Substitutions in a nanobody against tRNA-(ms2io6A)-hydroxylase

The target was tRNA-(ms2io6A)-hydroxylase, an enzyme that modifies transfer RNA, and the binder was a 119-residue nanobody.

Target sequence: MTDVLSAIHEFLPCRTPKRWIENALANQDLMLIDHAHCEKKAASTALSLMYRYVDNTDLLNKMSRLAREELRHFEQVLAIMKKRKVRYDHLTPARYAAGLRKEVRAEDPGRLVDVLVVGAIIEARSCERFAALAPHLDDKLADFYTGLLKSEARHYQDYLTLAEQAAGGAIDDRIEAFLTIEKSLIESPDTEFRFHSGPVA

Starting nanobody: QVQLVESGGGLVQAGGSLRLSCAASGSIGSMRTMGWYRQAPGKQRELVAAIGSFGFKNYADSVKGRFTISRDNAKNTVYLQMNSLKPGDTAVYYCNLKQRREGRWEEYWGQGTQVTVSS

Predicted structure:
């Protein structure tokens, strides 16, 4: 059976830069705050898809489960933050999600295909970053991030399954288009550290 | 590297059936689409059926309800069951594999197998 993390590495166009890992380790409070925001945003996106695509039963079931899992993860991050005396607060978002969504097509089914591909990419990068960070974190946070890998990988798979269904065929060209953008967002210098940011000087 | 070996082509009368097989060997990735294309003389190569990485099956309109694609992941083999064959199904049938490896797409083709449907 192919290792889920190995499949993620085959899929993504690059690994997280070492500079970003250094940024995260130096800014763990901010990392946790933004991680919590990302979990909540993922749940919100899943609900929005459910509101729009009422005729797609497989999508409805998968997004309902995803939303519940993301909100549970959100609560778990809040609990870790409380124990570490990190205050949850507002943050401006990373460039990552907006940069990916810039190329989403305007009309269905292309719009749905593209939104689902972007969702899969976000989940895959999150999984890759949890795995990249875990060896450098204290035991409790490392165990938590390692525990998230399975659910993030399932979300990745669910998004791609739904994207293939929506397209009624191959989605390779769309995946490549978004992954070209994703590589740039991950590797290019960024101005603010966030969980999905590029490296910051 | 991936090699694709096709089998099952041949001559059949209209209304008959054939089953094509395509076995993939070599460096097979977890994220892959396998399928069948066909090319009749003087025509462009066209998709017949494909099965995606996550099991979604796609068929050309001209073969829906008559052809069935299936996959055996343990053997890295894809099958095309062709029923109710028509003379218009006469073509060279090519196996195709497209996979994602090390952040890139790779595409491979079989050598083709002839299917001839006589009236």
């Amino acid at each position: 059976m192919t290792d889920v993390l190995s499949a993620i590495h085959e899929f993504l166009p690059c690994r997280t830069p070492k500079r970003w890992i250094e940024n995260a380790l130096a800014n763990q409070d901010l990392m946790l705050i933004d991680h919590a925001h990302c979990e909540k945003k993922a749940a919100s996106t899943a609900l929005s898809l459910m509101y729009r695509y009422v005729d797609n039963t497989d999508l409805l079931n998968k997004m309902s489960r995803l939303a519940r899992e993301e909100l549970r993860h959100f609560e778990q991050v809040l609990a870790i933050m409380k124990k570490r005396k990190v205050r949850y607060d507002h943050l401006t978002p990373a460039r990552y999600a907006a940069g990916l969504r810039k190329e989403v097509r305007a009309e269905d089914p292309g719009r749905l295909v593209d939104v689902l591909v972007v969702g899969a990419i976000i989940e895959a990068r999150s999984c890759e970053r949890f795995a990249a960070l875990a060896p450098h974190l204290d035991d409790k946070l490392a165990d938590f991030y390692t525990g998230l890998l399975k659910s993030e990988a399932r979300h990745y798979q669910d998004y791609l399954t739904l994207a293939e269904q929506a397209a009624g065929g191959a989605i390779d060209d769309r995946i490549e288009a978004f992954l070209t953008i994703e590589k740039s967002l991950i590797e290019s210098p960024d101005t603010e550290f966030r969980f999905h940011s590029g490296p910051v000087a | 590297q991936v090699q694709l070996v096709e089998s099952g082509g041949g001559l059949v009368q209209a209304g008959g059936s054939l089953r094509l097989s395509c076995a993939a060997s070599g460096s097979i990735g977890s994220m892959r689409t396998m399928g069948w294309y066909r090319q009749a003389p003087g025509k462009q190569r066209e998709l017949v059926a494909a099965i995606g990485s996550f099991g979604f099956k796609n068929y050309a309109d001209s073969v829906k309800g008559r052809f069935t694609i299936s996959r055996d992941n343990a053997k890295n083999t894809v099958y095309l069951q062709m029923n109710s064959l028509k003379p218009g199904d006469t073509a060279v049938y090519y196996c195709n594999l497209k996979q994602r490896r090390e952040g890139r797409w790779e595409e491979y083709w079989g050598q083709g197998t002839q299917v001839t449907v006589s009236s």

The site combined a stretch near the target's N-terminus, from Ala7 to Pro13, with two later helices and the loop joining them, from Tyr156 to Leu179. It mixed acidic residues such as Glu10, Glu164, Asp172 and Glu176 with nonpolar ones such as Phe11, Leu160 and Ile175. The nanobody faced it with its three binding loops, CDR1, CDR2 and CDR3, numbered here sequentially along the chain rather than by an antibody scheme.

Every structure and binding outcome described here was computed, not measured. Each design was made from, and compared with, the best one so far, called the working design.

1. Where F56N+G103N was made, predicted affinity was preserved. In CDR2, Phe56 had packed against the target's Glu164, Gln165 and Gly168. Asn56 gave up Gly168 but hydrogen-bonded to Glu164 and the backbone of Thr161. In CDR3, Asn103 kept the glycine's backbone bond to the target's Glu10, added bonds to the backbone of His9 and Leu12, and rested against Pro13. The extra hydrogen bonds brought no net gain, perhaps because polar groups must shed water to form them. The starting nanobody remained the working design.

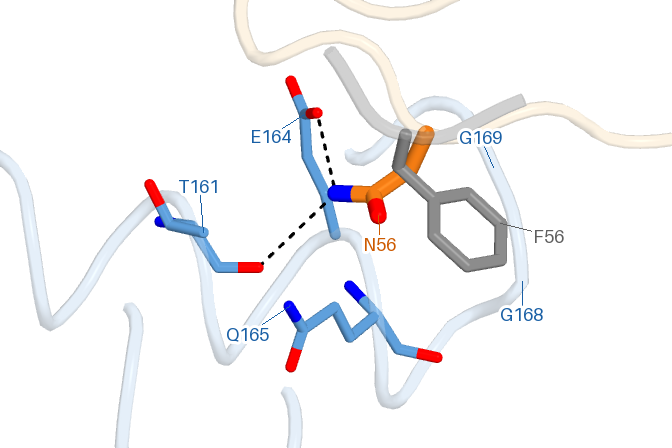
F56N near the target's Thr161, Glu164 and Gln165, with the old side chain in gray, the new one in orange and target residues in blue. Throughout, dashed lines are the polar contacts of just the one model drawn; some don't hold up in repeat predictions, and the text doesn't count them.

2. F54A+F56T+R100L left the modelled binder about as sticky toward the target as before. In CDR2, Ala54 lost the ring's contacts with the target's Gln157 and Leu160 but kept its backbone bond to Glu164, and Thr56 also bonded to Glu164. In CDR3, Leu100 still lay against the target's Phe11 but lacked the arginine's salt bridge to Glu176. New backbone bonds to Glu10 and Phe11, from binder positions 30, 102 and 103, may have offset these losses. The substitutions were not kept.

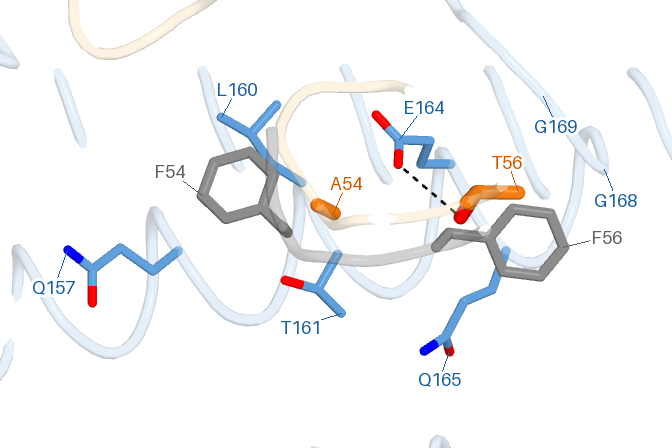
F54A and F56T beside the target's Leu160, Thr161 and Glu164.

3. With G52R+F54T+N58S present, the predicted hold on the target loosened sharply. No reliable complex emerged, so only the old contacts could be read. Gly52 had sat just within reach of the target's Glu164, Phe54 had covered the helix from Gln157 to Glu164, and Asn58 had touched Gly169. Since position 54 had just tolerated alanine, the missing ring was an unlikely sole cause. A long, charged arginine may have fitted poorly at 52, but it was not tested alone. The design was dropped.

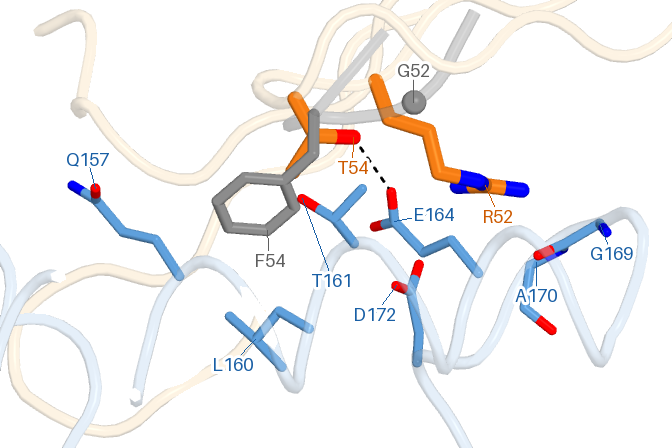
G52R and F54T with the target's Leu160, Glu164 and Ala170.

4. Predicted affinity for G52K+W105L was severely compromised, again without a trustworthy binding orientation. Trp105 in CDR3 had spread over the target's Asp172, Ile175 and Glu176, a surface that the smaller leucine would cover less well. Position 52 had also received another long, positive side chain, so an acidic neighbor was apparently no guarantee that one would help. Either substitution could have been responsible, and neither was kept.

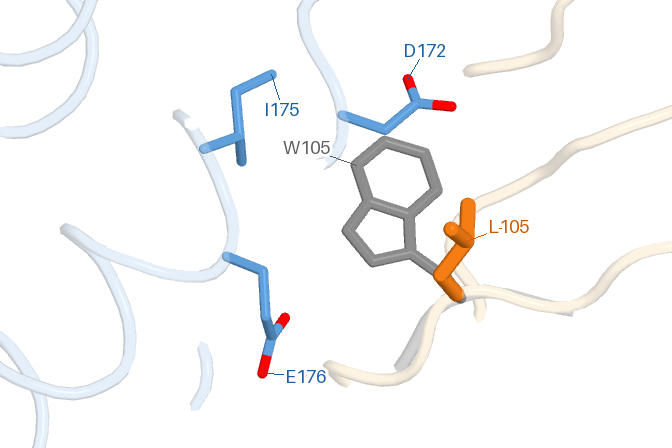
W105L near the target's Asp172, Ile175 and Glu176, with the variant laid onto the earlier design's pose.

5. When the binder carried S30V+M31L+E102L, its computed affinity held steady. In CDR1, Val30 packed against the target's Ala7, which serine had only grazed, and Leu31 took over methionine's contact with Phe11. In CDR3, Leu102 stayed as peripheral to the target's Glu10 as the glutamate had been. The added nonpolar surface found little new to cover, and the working design was unchanged.

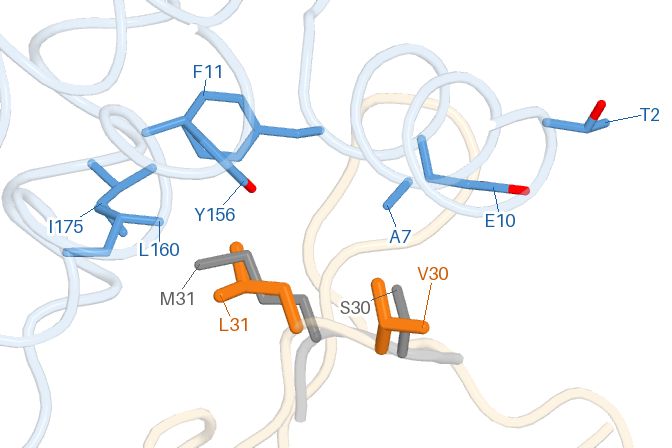
S30V and M31L beside the target's Ala7, Glu10 and Phe11.

6. After M31A+R100T+R101Y, the complex was predicted to form far less readily, and no dependable arrangement was found. The binder's Met31 and Arg100 had both packed on the target's Phe11, while Arg100 and Arg101 had formed salt bridges with Glu176 and Glu10, respectively. Positions 31 and 100 had each accepted leucine. Shortening both while removing the positive charges plausibly took away too much at once. The design was discarded.

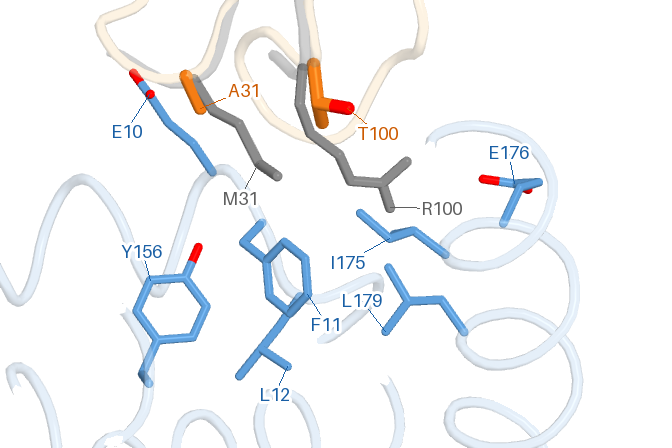
M31A and R100T near the target's Phe11 and Glu176, with the variant superimposed on the earlier design's pose.

7. Where G29F was made, predicted affinity climbed. Gly29 in CDR1 had scarcely reached the target's Glu10, whereas the phenylalanine packed against it. Glutamate has nonpolar carbons beneath its charged tip, and an aromatic ring can lie along them. The binder's Glu102 also gained a backbone bond to Glu10, although Arg101 lost its salt bridge there. As the only substitution, G29F earned the credit, and this became the working design.

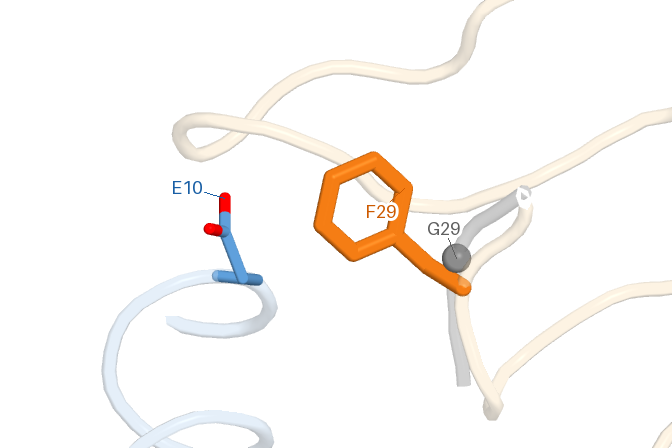
G29F beside the target's Glu10.

8. S30D+S53R+F54Y rendered the modelled binder much less sticky, leaving no convincing complex. Ser30 had lain at the edge of the target's Ala7, while Ser53 and Phe54 had bonded through the backbone to Glu164, with the ring against Leu160 and Thr161. Aspartate brought negative charge toward an acidic region, and arginine and tyrosine added polar bulk to CDR2. Their effects could not be separated, and none was retained.

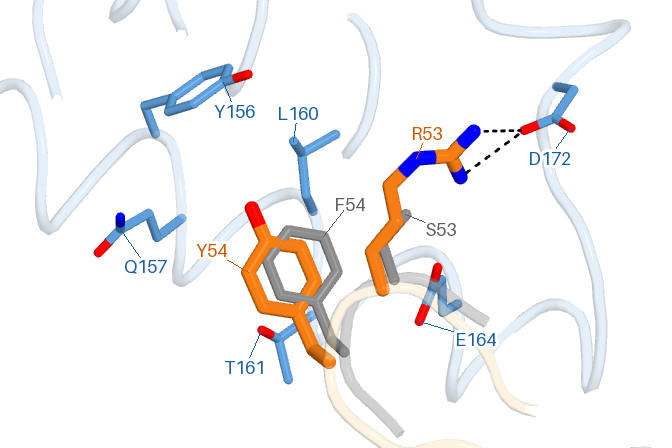
S53R and F54Y with the target's Leu160, Thr161 and Glu164.

9. With S30V+M31L present, the predicted hold loosened drastically, and the binder could not be placed with confidence. Ser30 had been marginal, but Met31 had by now been touching the target's Leu160 as well as Phe11. The same pair had been tolerated in design 5, alongside E102L and without Phe29. Branched leucine may have adapted less well than flexible methionine to the new setting, although the contacts did not settle this. The pair was not kept.

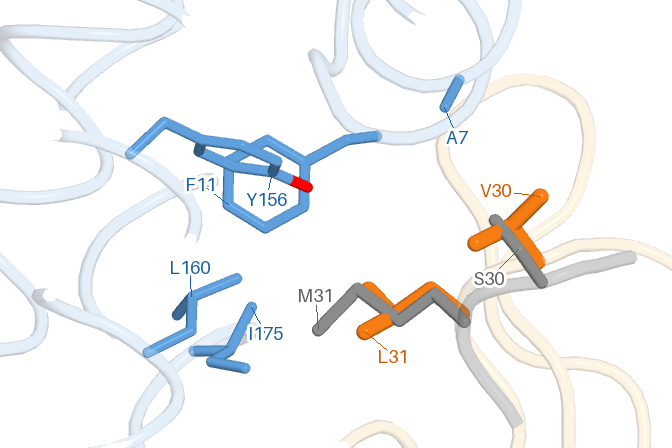
S30V and M31L near the target's Ala7, Phe11 and Leu160.

10. Predicted affinity for S30V+G52A+E102F was improved, and the binder shifted on the target. Val30 packed against the target's Ala7 and Glu10 and made a backbone bond to Glu10, while Ala52 only brushed Glu164 and Ala170. Phe102 exchanged the glutamate's backbone bond to Glu10 for one to Glu176, and settled against Leu12, Pro13 and Leu179. Replacing an acid with a ring plausibly suited this nonpolar patch, though no substitution was isolated.

In the new orientation, the binder's Met31 moved from Phe11 to Asp172 and Ile175, and Phe29 lost its packing on Glu10. Valine at 30 was evidently not harmful in itself, which cast more suspicion on Leu31 in design 9. All three substitutions entered the working design.

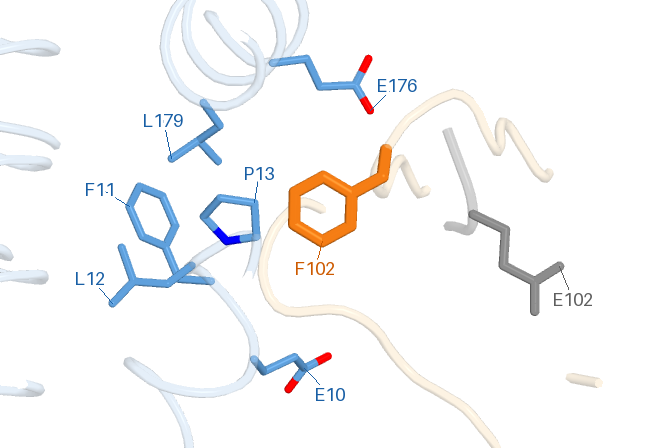
E102F with the target's Leu12, Pro13, Glu176 and Leu179, with the old binder laid onto the new pose.

11. When the binder carried A52L+F56L, its computed affinity rose. Leu52 packed against the target's Glu164, Gly169 and Ala170, reaching a loop that alanine had hardly touched. Leu56 kept the backbone bond to Glu164 and the packing on Glu164 and Gly168, while releasing Gln165 and Gly169. The leucines appeared to share a surface whose small residues allowed close approach. Position 52 could therefore accept bulk, so any trouble with arginine and lysine more likely lay in their charge or length. Both leucines joined the working design.

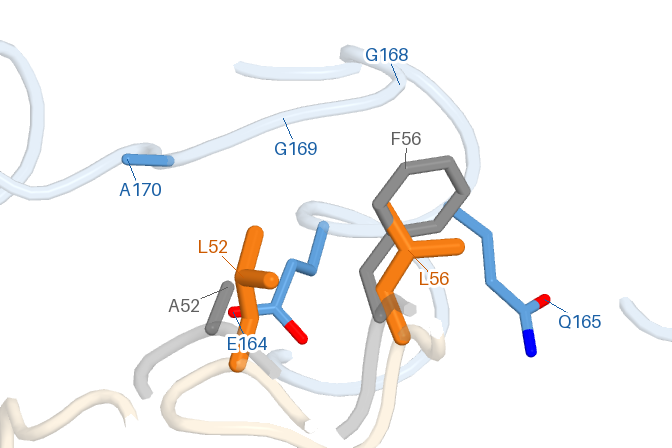
A52L and F56L against the target's Glu164, Gly168, Gly169 and Ala170.

12. After S53E, the complex was predicted to form much less readily. Ser53 had made a backbone bond to the target's Glu164, but Glu53 was left barely in contact, and the binder shifted. Its Val30 lost the bond to Glu10, and Met31 came away from Asp172 and Glu176. New contacts, including a salt bridge from the binder's Lys98 to Asp172, did not compensate. A larger side chain probably fitted badly here, with repulsion from Glu164 adding to the cost. Serine was retained.

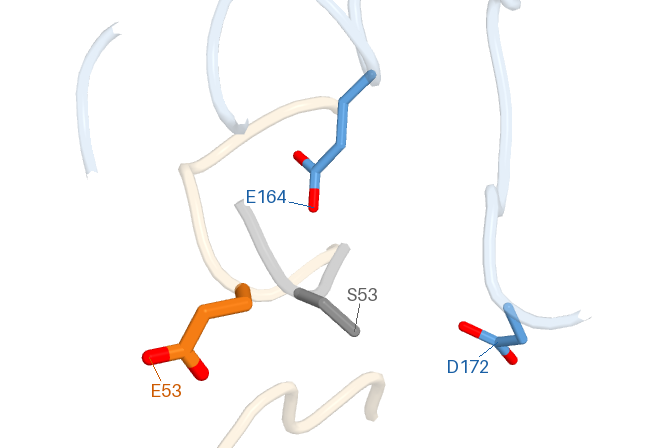
S53E near the target's Glu164 and Asp172.

13. Where S53G+L56V was made, predicted affinity fell steeply, and no credible complex remained. Both original residues had bonded through the backbone to the target's Glu164, and Leu56 had also packed on Gly168. Glycine could have made CDR2 too flexible, while valine, branching close to the backbone, could have altered the packing. Position 56 had accepted several residues, including the similarly shaped threonine, which pointed tentatively to the loss of Ser53. The design was set aside.

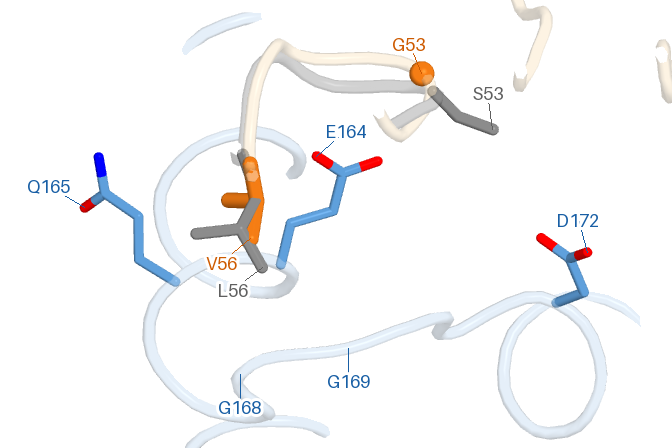
S53G and L56V beside the target's Glu164, Gln165 and Gly168.

14. L52G+F102E made the modelled binder far less sticky, with no reliable placement on the target. These reversions removed the side chain of Leu52, which had packed on the target's Glu164, Gly169 and Ala170, and the ring of Phe102, which had covered Pro13 and Leu179. They also returned a negative charge to a position now near Glu176. The starting nanobody had managed with both residues, so the later design seemed to have become dependent on one or both replacements. Leu52 and Phe102 stayed.

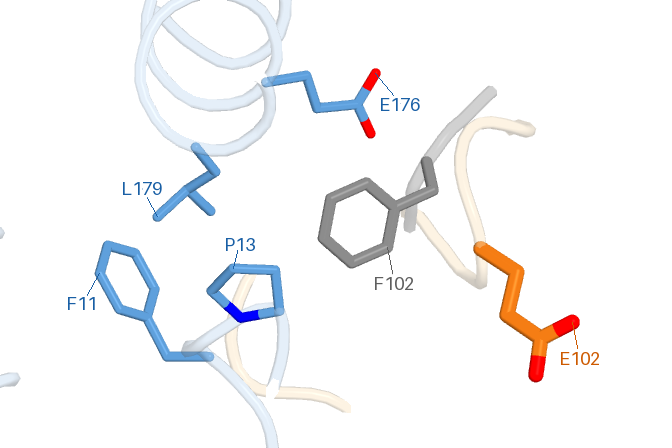
F102E near the target's Pro13, Glu176 and Leu179, with the variant placed on the earlier design's pose.

15. With F54Y present, the predicted hold loosened greatly. Tyr54 kept the phenylalanine's packing on the target's Leu160, Glu164, Ile171 and Ile175, along with its backbone bonds to Thr161 and Glu164. Elsewhere, the binder's Arg101 lost its salt bridge to Glu10, but design 7 had improved despite that same loss. The contacts thus did not explain the size of the drop. One possibility was the cost of burying a hydroxyl among nonpolar side chains. Phenylalanine was kept.

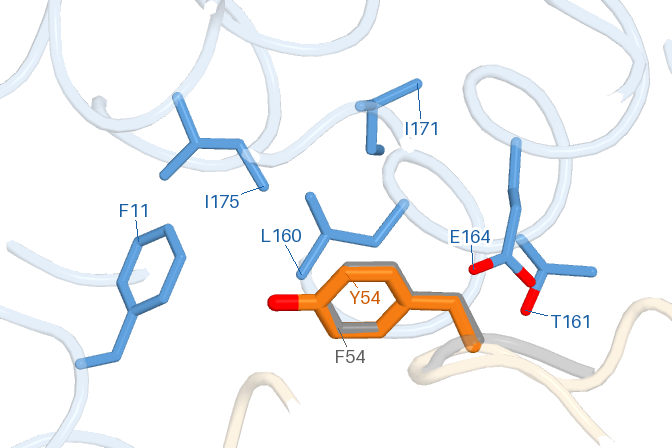
F54Y among the target's Leu160, Glu164, Ile171 and Ile175.

16. Predicted affinity for F29G+K98R+W105F was compromised. Phe29 had regained its packing on the target's Glu10, and glycine largely gave this up. The binder's Val30 and Arg101 also lost hydrogen bonds to Glu10. Neither lysine nor arginine at 98 made a steady contact, and Phe105 lost only the tryptophan's faint touch on Asp172. Together with design 7, this suggested that removing Phe29 was the main cost. The working design stood.

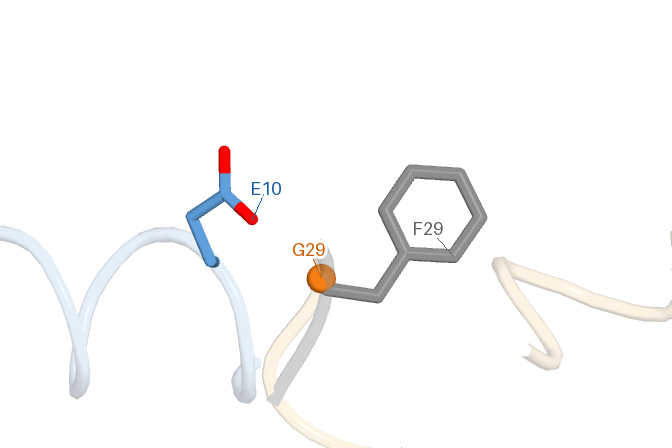
F29G beside the target's Glu10.

The best design overall was design 11, which differed from the start by G29F+S30V+G52L+F56L+E102F. It was predicted to bind far better than the starting nanobody, with a confidently modelled interface.

Final nanobody: QVQLVESGGGLVQAGGSLRLSCAASGSIFVMRTMGWYRQAPGKQRELVAAILSFGLKNYADSVKGRFTISRDNAKNTVYLQMNSLKPGDTAVYYCNLKQRRFGRWEEYWGQGTQVTVSS

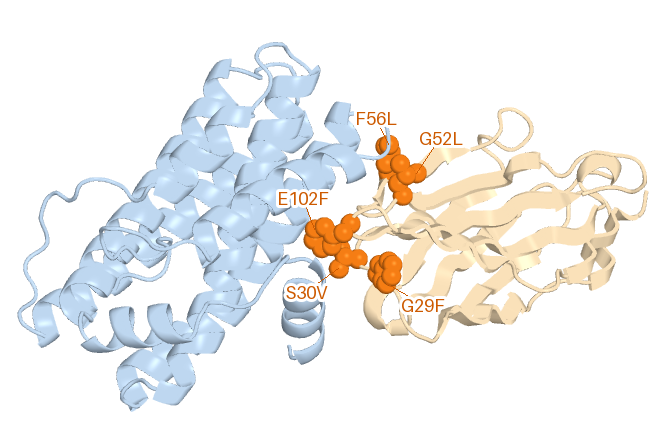
The whole final complex, with the target in pale blue, the binder in pale orange and the side chains that differ from the start as orange spheres.

The predictions favored nonpolar packing supported by backbone hydrogen bonds. In CDR1, they favored an aromatic ring at 29 against the target's Glu10, a compact valine at 30 against Ala7, Glu10 and Phe11, and a flexible methionine at 31 against Asp172, Ile175 and Glu176. In CDR2, they favored leucines at 52 and 56 along the target's Gly168 to Ala170 loop, serine at 53, and phenylalanine at 54 among Leu160, Ile171 and Ile175, with the backbone of positions 53 to 56 bonding to Glu164. In CDR3, the favored arrangement put Phe102 against the target's Pro13 and Leu179, with Arg100 pairing with Asp173 and Glu176 and Arg101 with Glu10.

The clearest things to avoid were glutamate at 53 and tyrosine at 54, each predicted to be very costly alone. Evidence from combined substitutions also argued against long, positive side chains at 52, glycine at 53, stripping back positions 31, 100 and 101 together, and giving up the packing at 29, 52 and 102 once it was in place.